Student: The target is a bacterial ASCH domain-containing protein: MSFSITTEQIKSGTKDVTRRSGWIFLKPGDLIRPVLKAMGLRPGEKIQALRAPIRIVAVRREPLRAMLDDLDYGYDEVRREGYEGHAQYGHPDAWVRMFCASHKGATPDSLITRIEFEYTDIED

The starting nanobody, numbered sequentially along its chain, is: QVQLVESGGGLVQAEGSLRLSCLVSGDLFDISTVGWYRQAPGKQREFVARINSFGSPIYADSVRGRFTISKDNSKKTLYLQMGSLQPEDTAVYYCRLDSYPPYWGQGTQVTVSS

Predicted complex (target, then binder):
Amino acid sequence: MSFSITTEQIKSGTKDVTRRSGWIFLKPGDLIRPVLKAMGLRPGEKIQALRAPIRIVAVRREPLRAMLDDLDYGYDEVRREGYEGHAQYGHPDAWVRMFCASHKGATPDSLITRIEFEYTDIED
Amino acid sequence: QVQLVESGGGLVQAEGSLRLSCLVSGDLFDISTVGWYRQAPGKQREFVARINSFGSPIYADSVRGRFTISKDNSKKTLYLQMGSLQPEDTAVYYCRLDSYPPYWGQGTQVTVSS
Repeated sequence: MSFSITTEQIKSGTKDVTRRSGWIFLKPGDLIRPVLKAMGLRPGEKIQALRAPIRIVAVRREPLRAMLDDLDYGYDEVRREGYEGHAQYGHPDAWVRMFCASHKGATPDSLITRIEFEYTDIED
Repeated sequence: QVQLVESGGGLVQAEGSLRLSCLVSGDLFDISTVGWYRQAPGKQREFVARINSFGSPIYADSVRGRFTISKDNSKKTLYLQMGSLQPEDTAVYYCRLDSYPPYWGQGTQVTVSS
């Protein structure tokens, strides 16, 4: 699973939720390797692991606007996405706009996969 | 720096109307949820209405149908049209911009006489 935008939050362990348009078949207990880049690798380019595997804690589908409809939820989710204190995207409305700008066709009504995870010390 | 300046408060008779305005400085207005809160004497501050940056409003049950929130992004101004005002609507009304941290205005007094 790629974390090219929130790389530092993954390395530091300050992020425990990620929202994706796919990954709909993840289950609690699944182990996933966080990587810098998972797709579009050039021939001979290696996948760069960011740390030990993460363990999936919870997976659900919800509309993006859930973060706007309940602002207590939205602010907590911005924090869990690793954006607490971010000058530009540290609040739910700006975060949702950023998501829509980076995911073609996404709107506040779009169903997204909300993935909650925990860090492990599992070695290769 | 973000500053919020409320205006349009005053004394009005029951069943009357008022329009509150909140001018917001800085670049966050267009991309943030903005809203109104109020505090009556001896009570906690309570939610009144908010509108997100996609234009969807949410109202407290006590004001739904009587109040209308709107905004003008070109003027960086949030509005609250208050109709069918009752003495129970008497409060200081505060504008809030939802950001990290959130910003508050100084408040504007609304007094509804019977």

Tutor: All structures and binding effects here are computed predictions, not experimental measurements.

Student: Binder Asp30 grazes target Arg97, and binder Asn52 rests on target Leu68. Would D30S with N52W make a stronger or weaker candidate?

Tutor: Far weaker, the prediction suggests, with no reliable pose. Tryptophan may be too bulky beside target Leu68, though its effect isn't isolated.

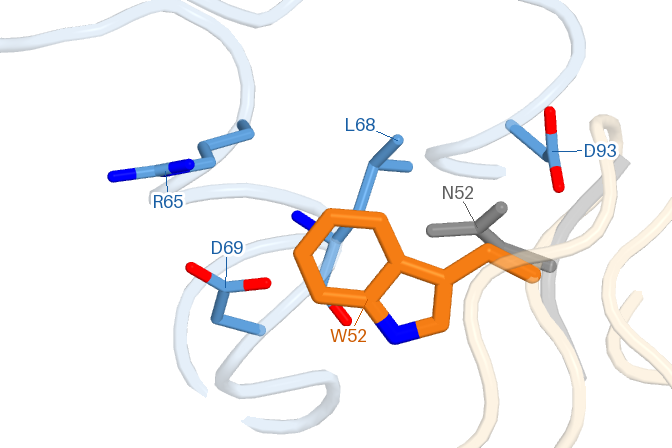
N52W overlaid on the earlier pose, with the old side chain gray, the new orange, and target Arg65, Leu68, Asp69 and Asp93 blue. Here and below, any dashes link polar atoms that lie close in one sampled model; some don't hold up in repeat predictions, and the text doesn't count them.

Student: Does D30S favour or disfavour binding when paired with I58N? Binder Ile58 just brushes target Asp69.

Tutor: The pair strongly disfavours predicted binding. No convincing complex emerges, which such faint original contacts don't explain.

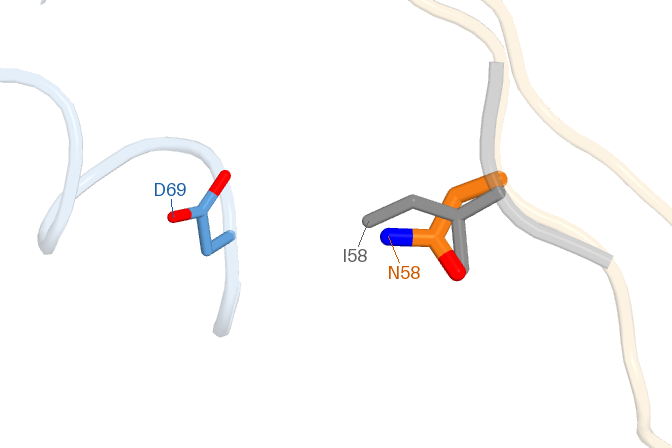
I58N beside target Asp69.

Student: At those same positions, do D30S and I58K bring stronger binding than the incumbent, our starting design?

Tutor: No; predicted binding roughly matches, and the incumbent stays. Both contacts remain faint. Binder Ser30 is thus tolerable here, casting suspicion on its earlier partners.

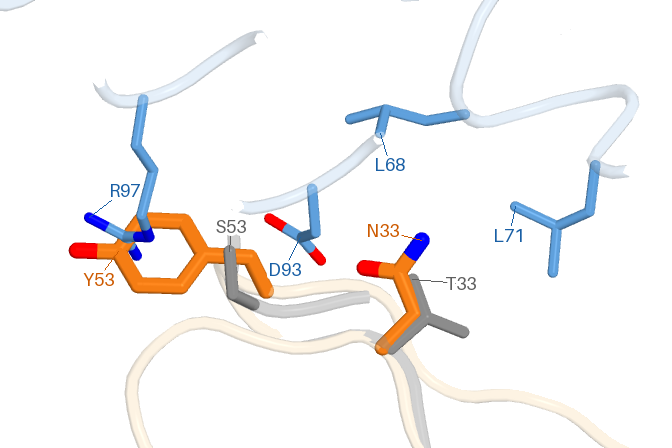
S53Y and T33N near target Asp93.

Student: Binder Thr33 and Ser53 both hydrogen-bond to target Asp93, and Ser53 also to target Arg97. What happens with T33N and S53Y, the candidate that precedes the I58K pair?

Tutor: Predicted binding deteriorates sharply, leaving no dependable pose. Small hydroxyl side chains probably fit around that carboxylate in a way larger ones cannot. As with I58K, the starting design remains the incumbent.

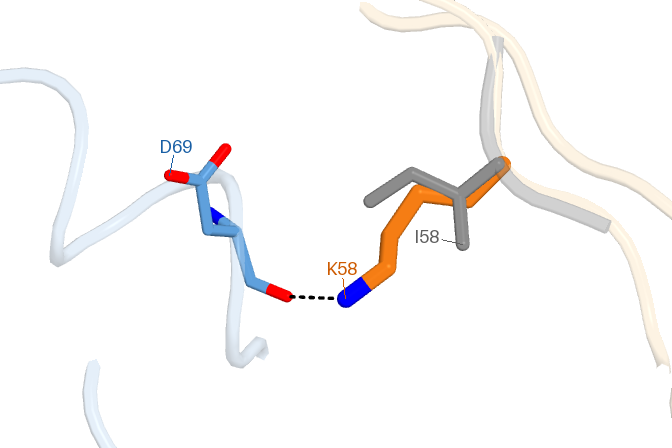
I58K beside target Asp69.

Student: Binder Ile31 leans on target Arg97. Binder Ser99 touches target His91 and hydrogen-bonds through its backbone to target Tyr75. Would I31V with S99G be stronger or weaker?

Tutor: Stronger, by prediction, so this becomes the incumbent. Valine keeps the Arg97 contact, and glycine keeps the backbone bond. Target His91 now packs against binder Asp98 instead of residue 99. Removing the serine side chain may let CDR3 settle better, but either substitution could be responsible.

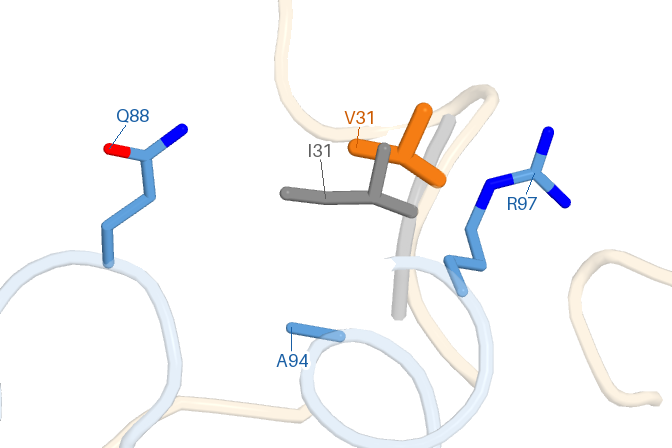
I31V with target Gln88, Ala94 and Arg97.

Student: Comment on N52R, G99V and Y100T together. Binder Asn52 meets target Leu68, binder Gly99 bonds to target Tyr75, and binder Tyr100 lies against target Glu84, Gly85 and Gly90, hydrogen-bonding to Glu84.

Tutor: They heavily disfavour predicted binding, and the pose is uncertain. Arginine or valine might crowd a tight spot, while threonine lacks tyrosine's reach.

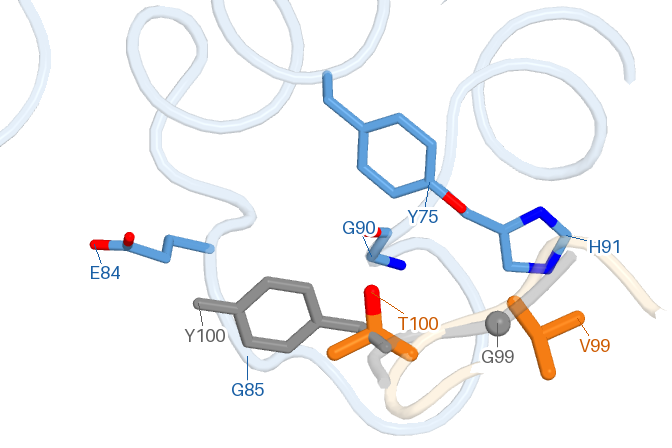
Y100T and G99V overlaid on the earlier pose, with target Tyr75, Glu84, Gly85, Gly90 and His91.

Student: Binder Ser56 has no lasting contact, while binder Ile58 now rests on target Asp69. Do S56R and I58Q bring stronger binding?

Tutor: No, predicted binding weakens. Glutamine keeps that packing and adds a hydrogen bond to Asp69's backbone, but arginine finds no steady partner, and binder Asn52 loses its packing against target Leu68. The new bond apparently doesn't repay the cost.

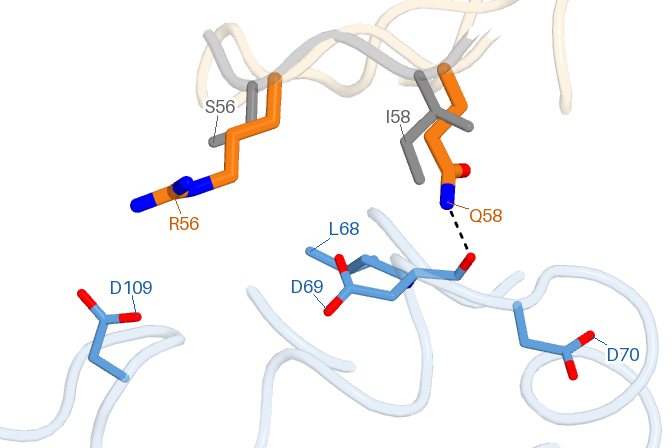
I58Q and S56R with target Leu68, Asp69, Asp70 and Asp109.

Student: What happens when S56R comes with L28I? Neither original residue touches the target consistently.

Tutor: Predicted binding stays about level, so neither is kept. Binder Ile28 makes no steady contact. Binder Arg56 forms a salt bridge with target Asp69 but sits near target Arg65, so attraction and repulsion may cancel.

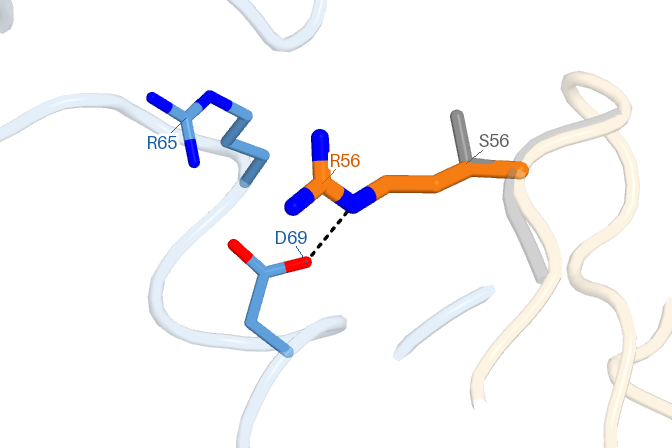
S56R with target Arg65 and Asp69.

Student: Binder Asp98 hydrogen-bonds to target Tyr75 and packs against it and His91. Binder Tyr100 holds the target's Glu84 patch. Would D98Y with Y100F be stronger or weaker?

Tutor: Weaker, the prediction says. Binder Tyr98 reaches target Leu71, and binder Phe100 shifts to target Tyr75. Both original hydrogen bonds disappear, which may outweigh the new hydrophobic packing.

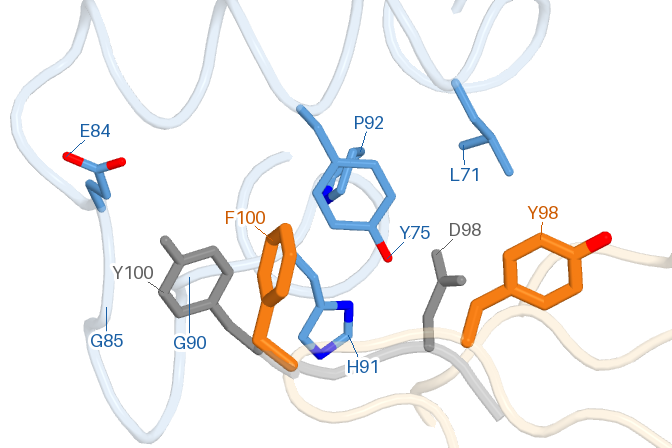
D98Y and Y100F with target residues including Leu71, Tyr75, Glu84 and His91.

Student: Do T33V, D98L and G99A favour or disfavour binding? Binder Thr33 bonds to target Asp93, and the other two positions to target Tyr75.

Tutor: They greatly disfavour predicted binding, with no trustworthy pose. Valine resembles threonine in shape but lacks the hydroxyl that suits Asp93, one plausible cause among three.

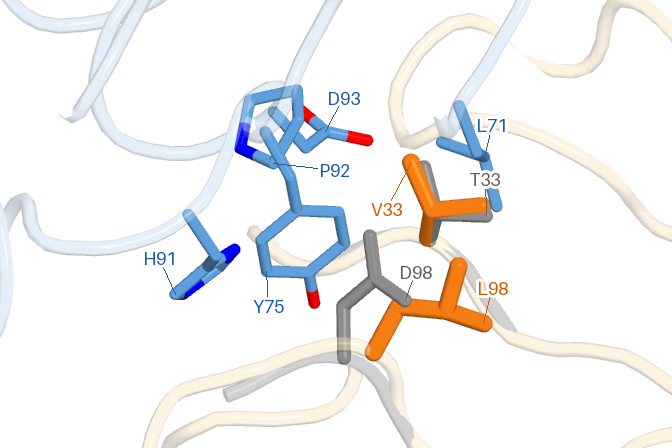
D98L and T33V overlaid on the earlier pose, near target Leu71, Tyr75, His91 and Asp93.

Student: Suppose S56R and I58Q return with D98W, replacing the aspartate against target Tyr75 and His91. Does that bind more strongly than the incumbent?

Tutor: Yes, stronger binding is predicted, and all three carry forward. Binder Trp98 spans target Leu71 and Tyr75, while its backbone bonds to Tyr75 and His91. Binder Arg56 and Gln58 both engage target Asp69. Binder Thr33 and Ser53 gain packing, though Asn52 and Tyr100 lose some.

Since the other two substitutions fare worse without it, D98W makes the difference. Its broad ring probably covers this hydrophobic patch better than a small, charged aspartate.

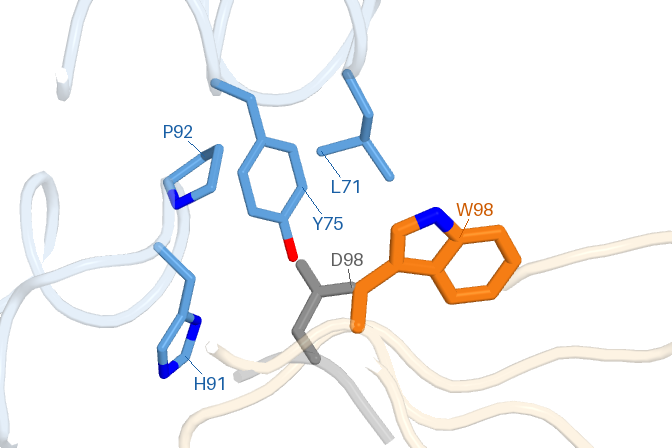
D98W with target Leu71, Tyr75, His91 and Pro92.

Student: What happens with D30Q, T33V and Y100L? Binder Asp30 skims target Arg97, binder Thr33 engages target Leu71 and Asp93, and binder Tyr100 covers target Gly85 and Gly90.

Tutor: Predicted binding deteriorates badly, and no clear pose remains. Losing the threonine hydroxyl is again a suspect, though again not isolated.

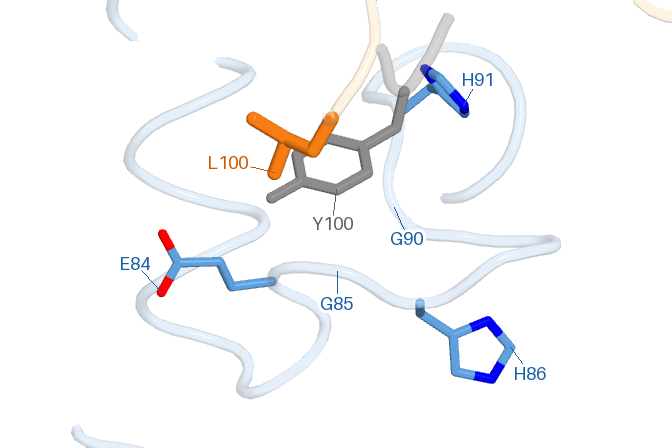
Y100L with target Glu84, Gly85, His86, Gly90 and His91.

Student: Binder Val31 touches target Arg97, and binder Trp98 covers target Leu71 and Tyr75. Would reverting both, V31I and W98D, give a stronger or weaker candidate?

Tutor: Much weaker, by prediction. Isoleucine still meets Arg97, and aspartate bonds to Tyr75, but binder residues 98 and 33 both lose their packing on Leu71. That supports the value of tryptophan's hydrophobic cover.

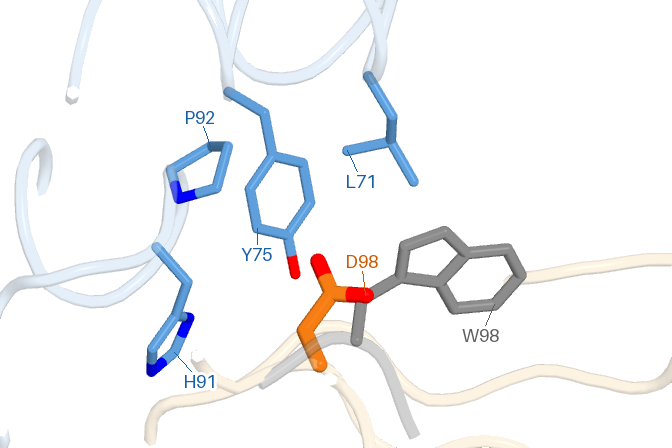
W98D with target Leu71, Tyr75, His91 and Pro92.

Student: Comment on S32H with R50G. Binder Ser32 lightly touches target His91 and Asp93. Binder Arg50 bonds to target Asp69's backbone and lies against target Leu71.

Tutor: The pair strongly disfavours modelled binding, leaving the placement unresolved. Glycine can replace neither arginine's hydrogen-bonding tip nor its long stem, and histidine might add crowding.

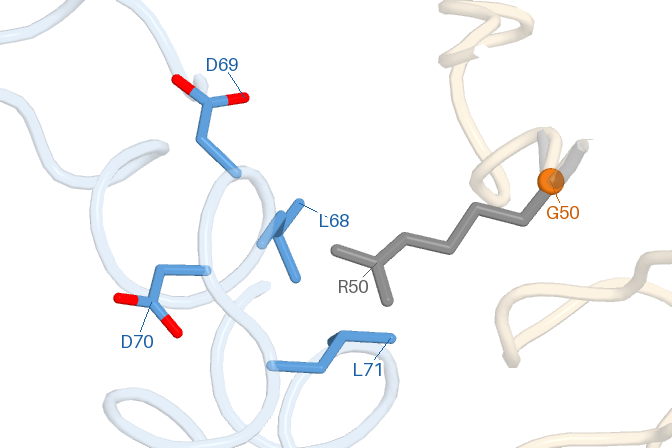
R50G overlaid on the earlier pose, with target Leu68, Asp69, Asp70 and Leu71.

Student: Binder Asn52 now only grazes target Leu68 and Asp93, while binder Gly99 retains its bond to target Tyr75. Do N52F and G99S strengthen binding?

Tutor: No, predicted binding weakens greatly, without a credible pose. Candidates with tryptophan, arginine or phenylalanine at binder position 52 all fare badly, suggesting limited room, although each carries other substitutions.

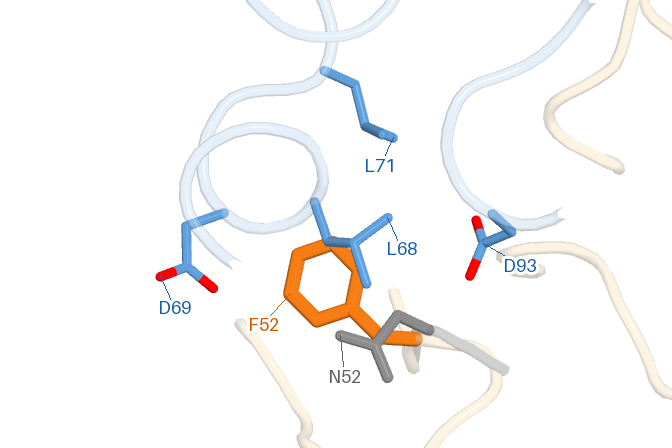
N52F overlaid on the earlier pose, with target Leu68, Asp69, Leu71 and Asp93.

Student: What happens with S53R and G99K? Binder Ser53 bonds to target Asp93 and Arg97, and binder Gly99 to target Tyr75.

Tutor: Binding is expected to deteriorate steeply, with no reliable arrangement. Arginine might seem a match for Asp93, but it probably crowds the site and repels Arg97. Lysine may also fit poorly in glycine's place.

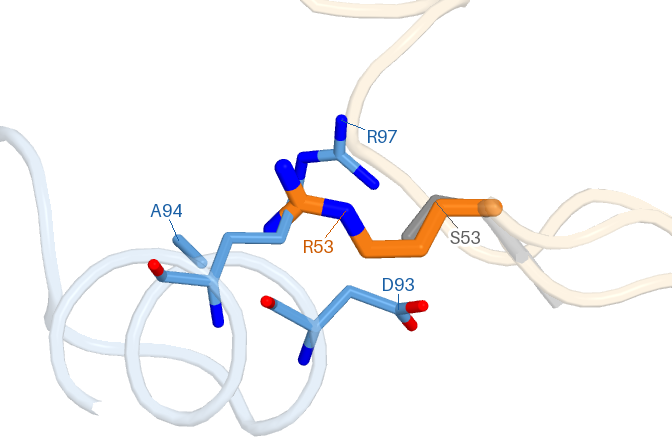
S53R overlaid on the earlier pose, with target Asp93, Ala94 and Arg97.

Student: Binder Phe54 nestles among target Leu68, Val96, Arg97 and Pro108, and binder Tyr100 against target Gly85 and Gly90. Would F54L with Y100A be stronger or weaker?

Tutor: Far weaker, in the prediction. Leucine touches target Arg65, Leu68 and Pro108 but misses Val96 and Arg97, while alanine meets target His91. Despite new bonds elsewhere, binder Arg50 loses its bond to target Asp69, and binder Ser53 its backbone bond to target Asp93. One or both rings probably help seat the binder.

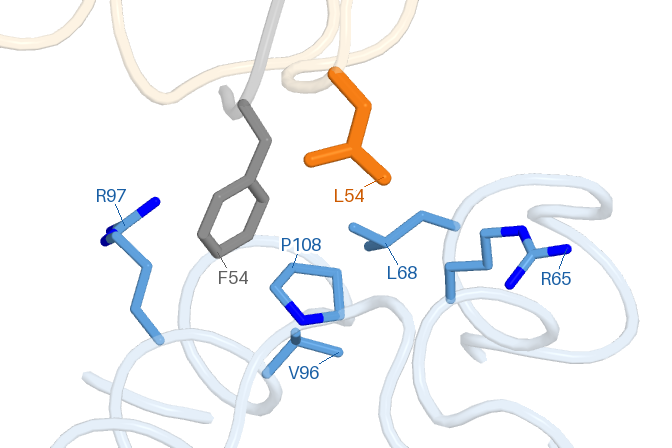
F54L with target Arg65, Leu68, Val96, Arg97 and Pro108.

Student: Do L28I and P101R favour or disfavour binding? Neither binder residue has a persistent target contact.

Tutor: They favour predicted binding, and both join the incumbent. Neither new residue makes steady contact either. Binder Arg56 gains packing against target Arg65, and binder Tyr100 loses target Gly85. The contacts don't readily explain this gain; an effect on loop shape is possible.

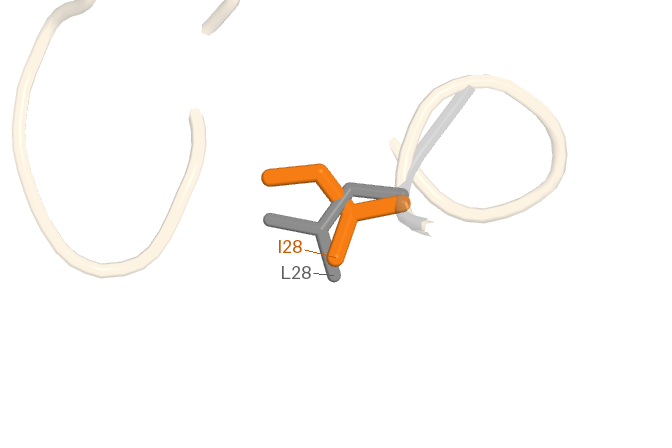
L28I, with no target residue close enough to draw.

Student: Binder Trp98 rests on target Leu71 and Tyr75, and binder Gly99 bonds to that tyrosine. Do W98D and G99S bring stronger binding?

Tutor: No, predicted binding weakens. Serine preserves the backbone bond, but aspartate packs only against Leu71. Losing the ring's contact with Tyr75 is a likely contributor.

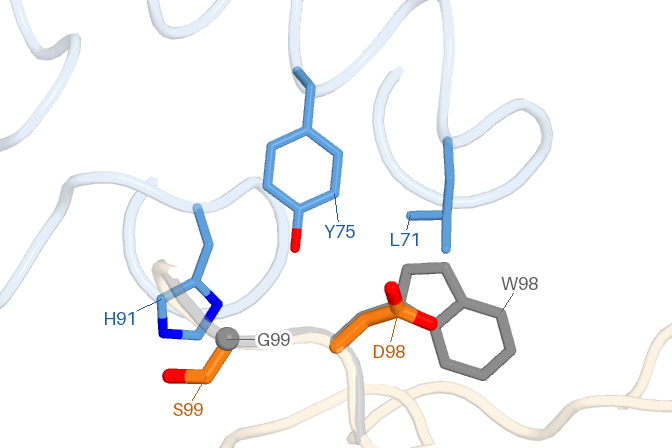
W98D and G99S with target Leu71, Tyr75 and His91.

Student: Which design is best overall?

Tutor: The incumbent, carrying L28I, I31V, S56R, I58Q, D98W, S99G and P101R, is predicted to bind far better than the start: QVQLVESGGGLVQAEGSLRLSCLVSGDIFDVSTVGWYRQAPGKQREFVARINSFGRPQYADSVRGRFTISKDNSKKTLYLQMGSLQPEDTAVYYCRLWGYRPYWGQGTQVTVSS

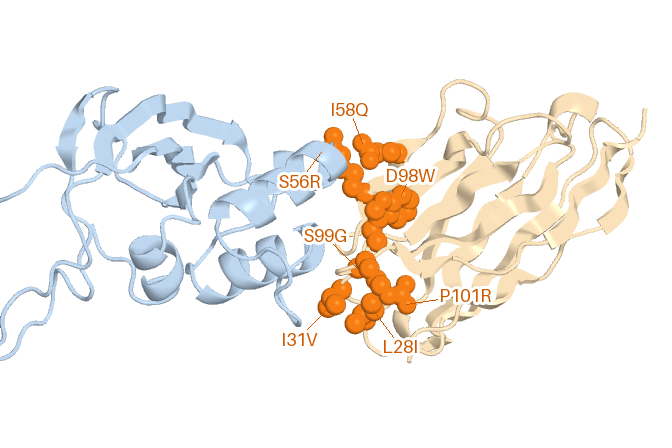
The final complex, target pale blue and binder pale orange, with side chains that differ from the start as orange spheres.

Student: What does this target want from a binder?

Tutor: The predictions favour aromatic anchors flanking a compact polar centre. Binder Trp98 covers target Leu71 and Tyr75, while binder Phe54 sits among target Leu68, Val96, Arg97 and Pro108. Small hydroxyl residues, binder Thr33 and Ser53, hold target Asp93, with Ser53 also bonding to target Arg97, where binder Val31 packs.

Binder Arg50, Arg56 and Gln58 supply polar partners for target Asp69, though the latter two come out ahead only alongside Trp98. Binder position 99 bonds through its backbone, and glycine appears to suit it.

The predictions argue against bulk at binder positions 52, 53 and 99, against removing the Thr33 hydroxyl or Arg50 side chain, and against shrinking the rings at 54, 98 and 100. Those cautions come from combined substitutions, so each remains an inference.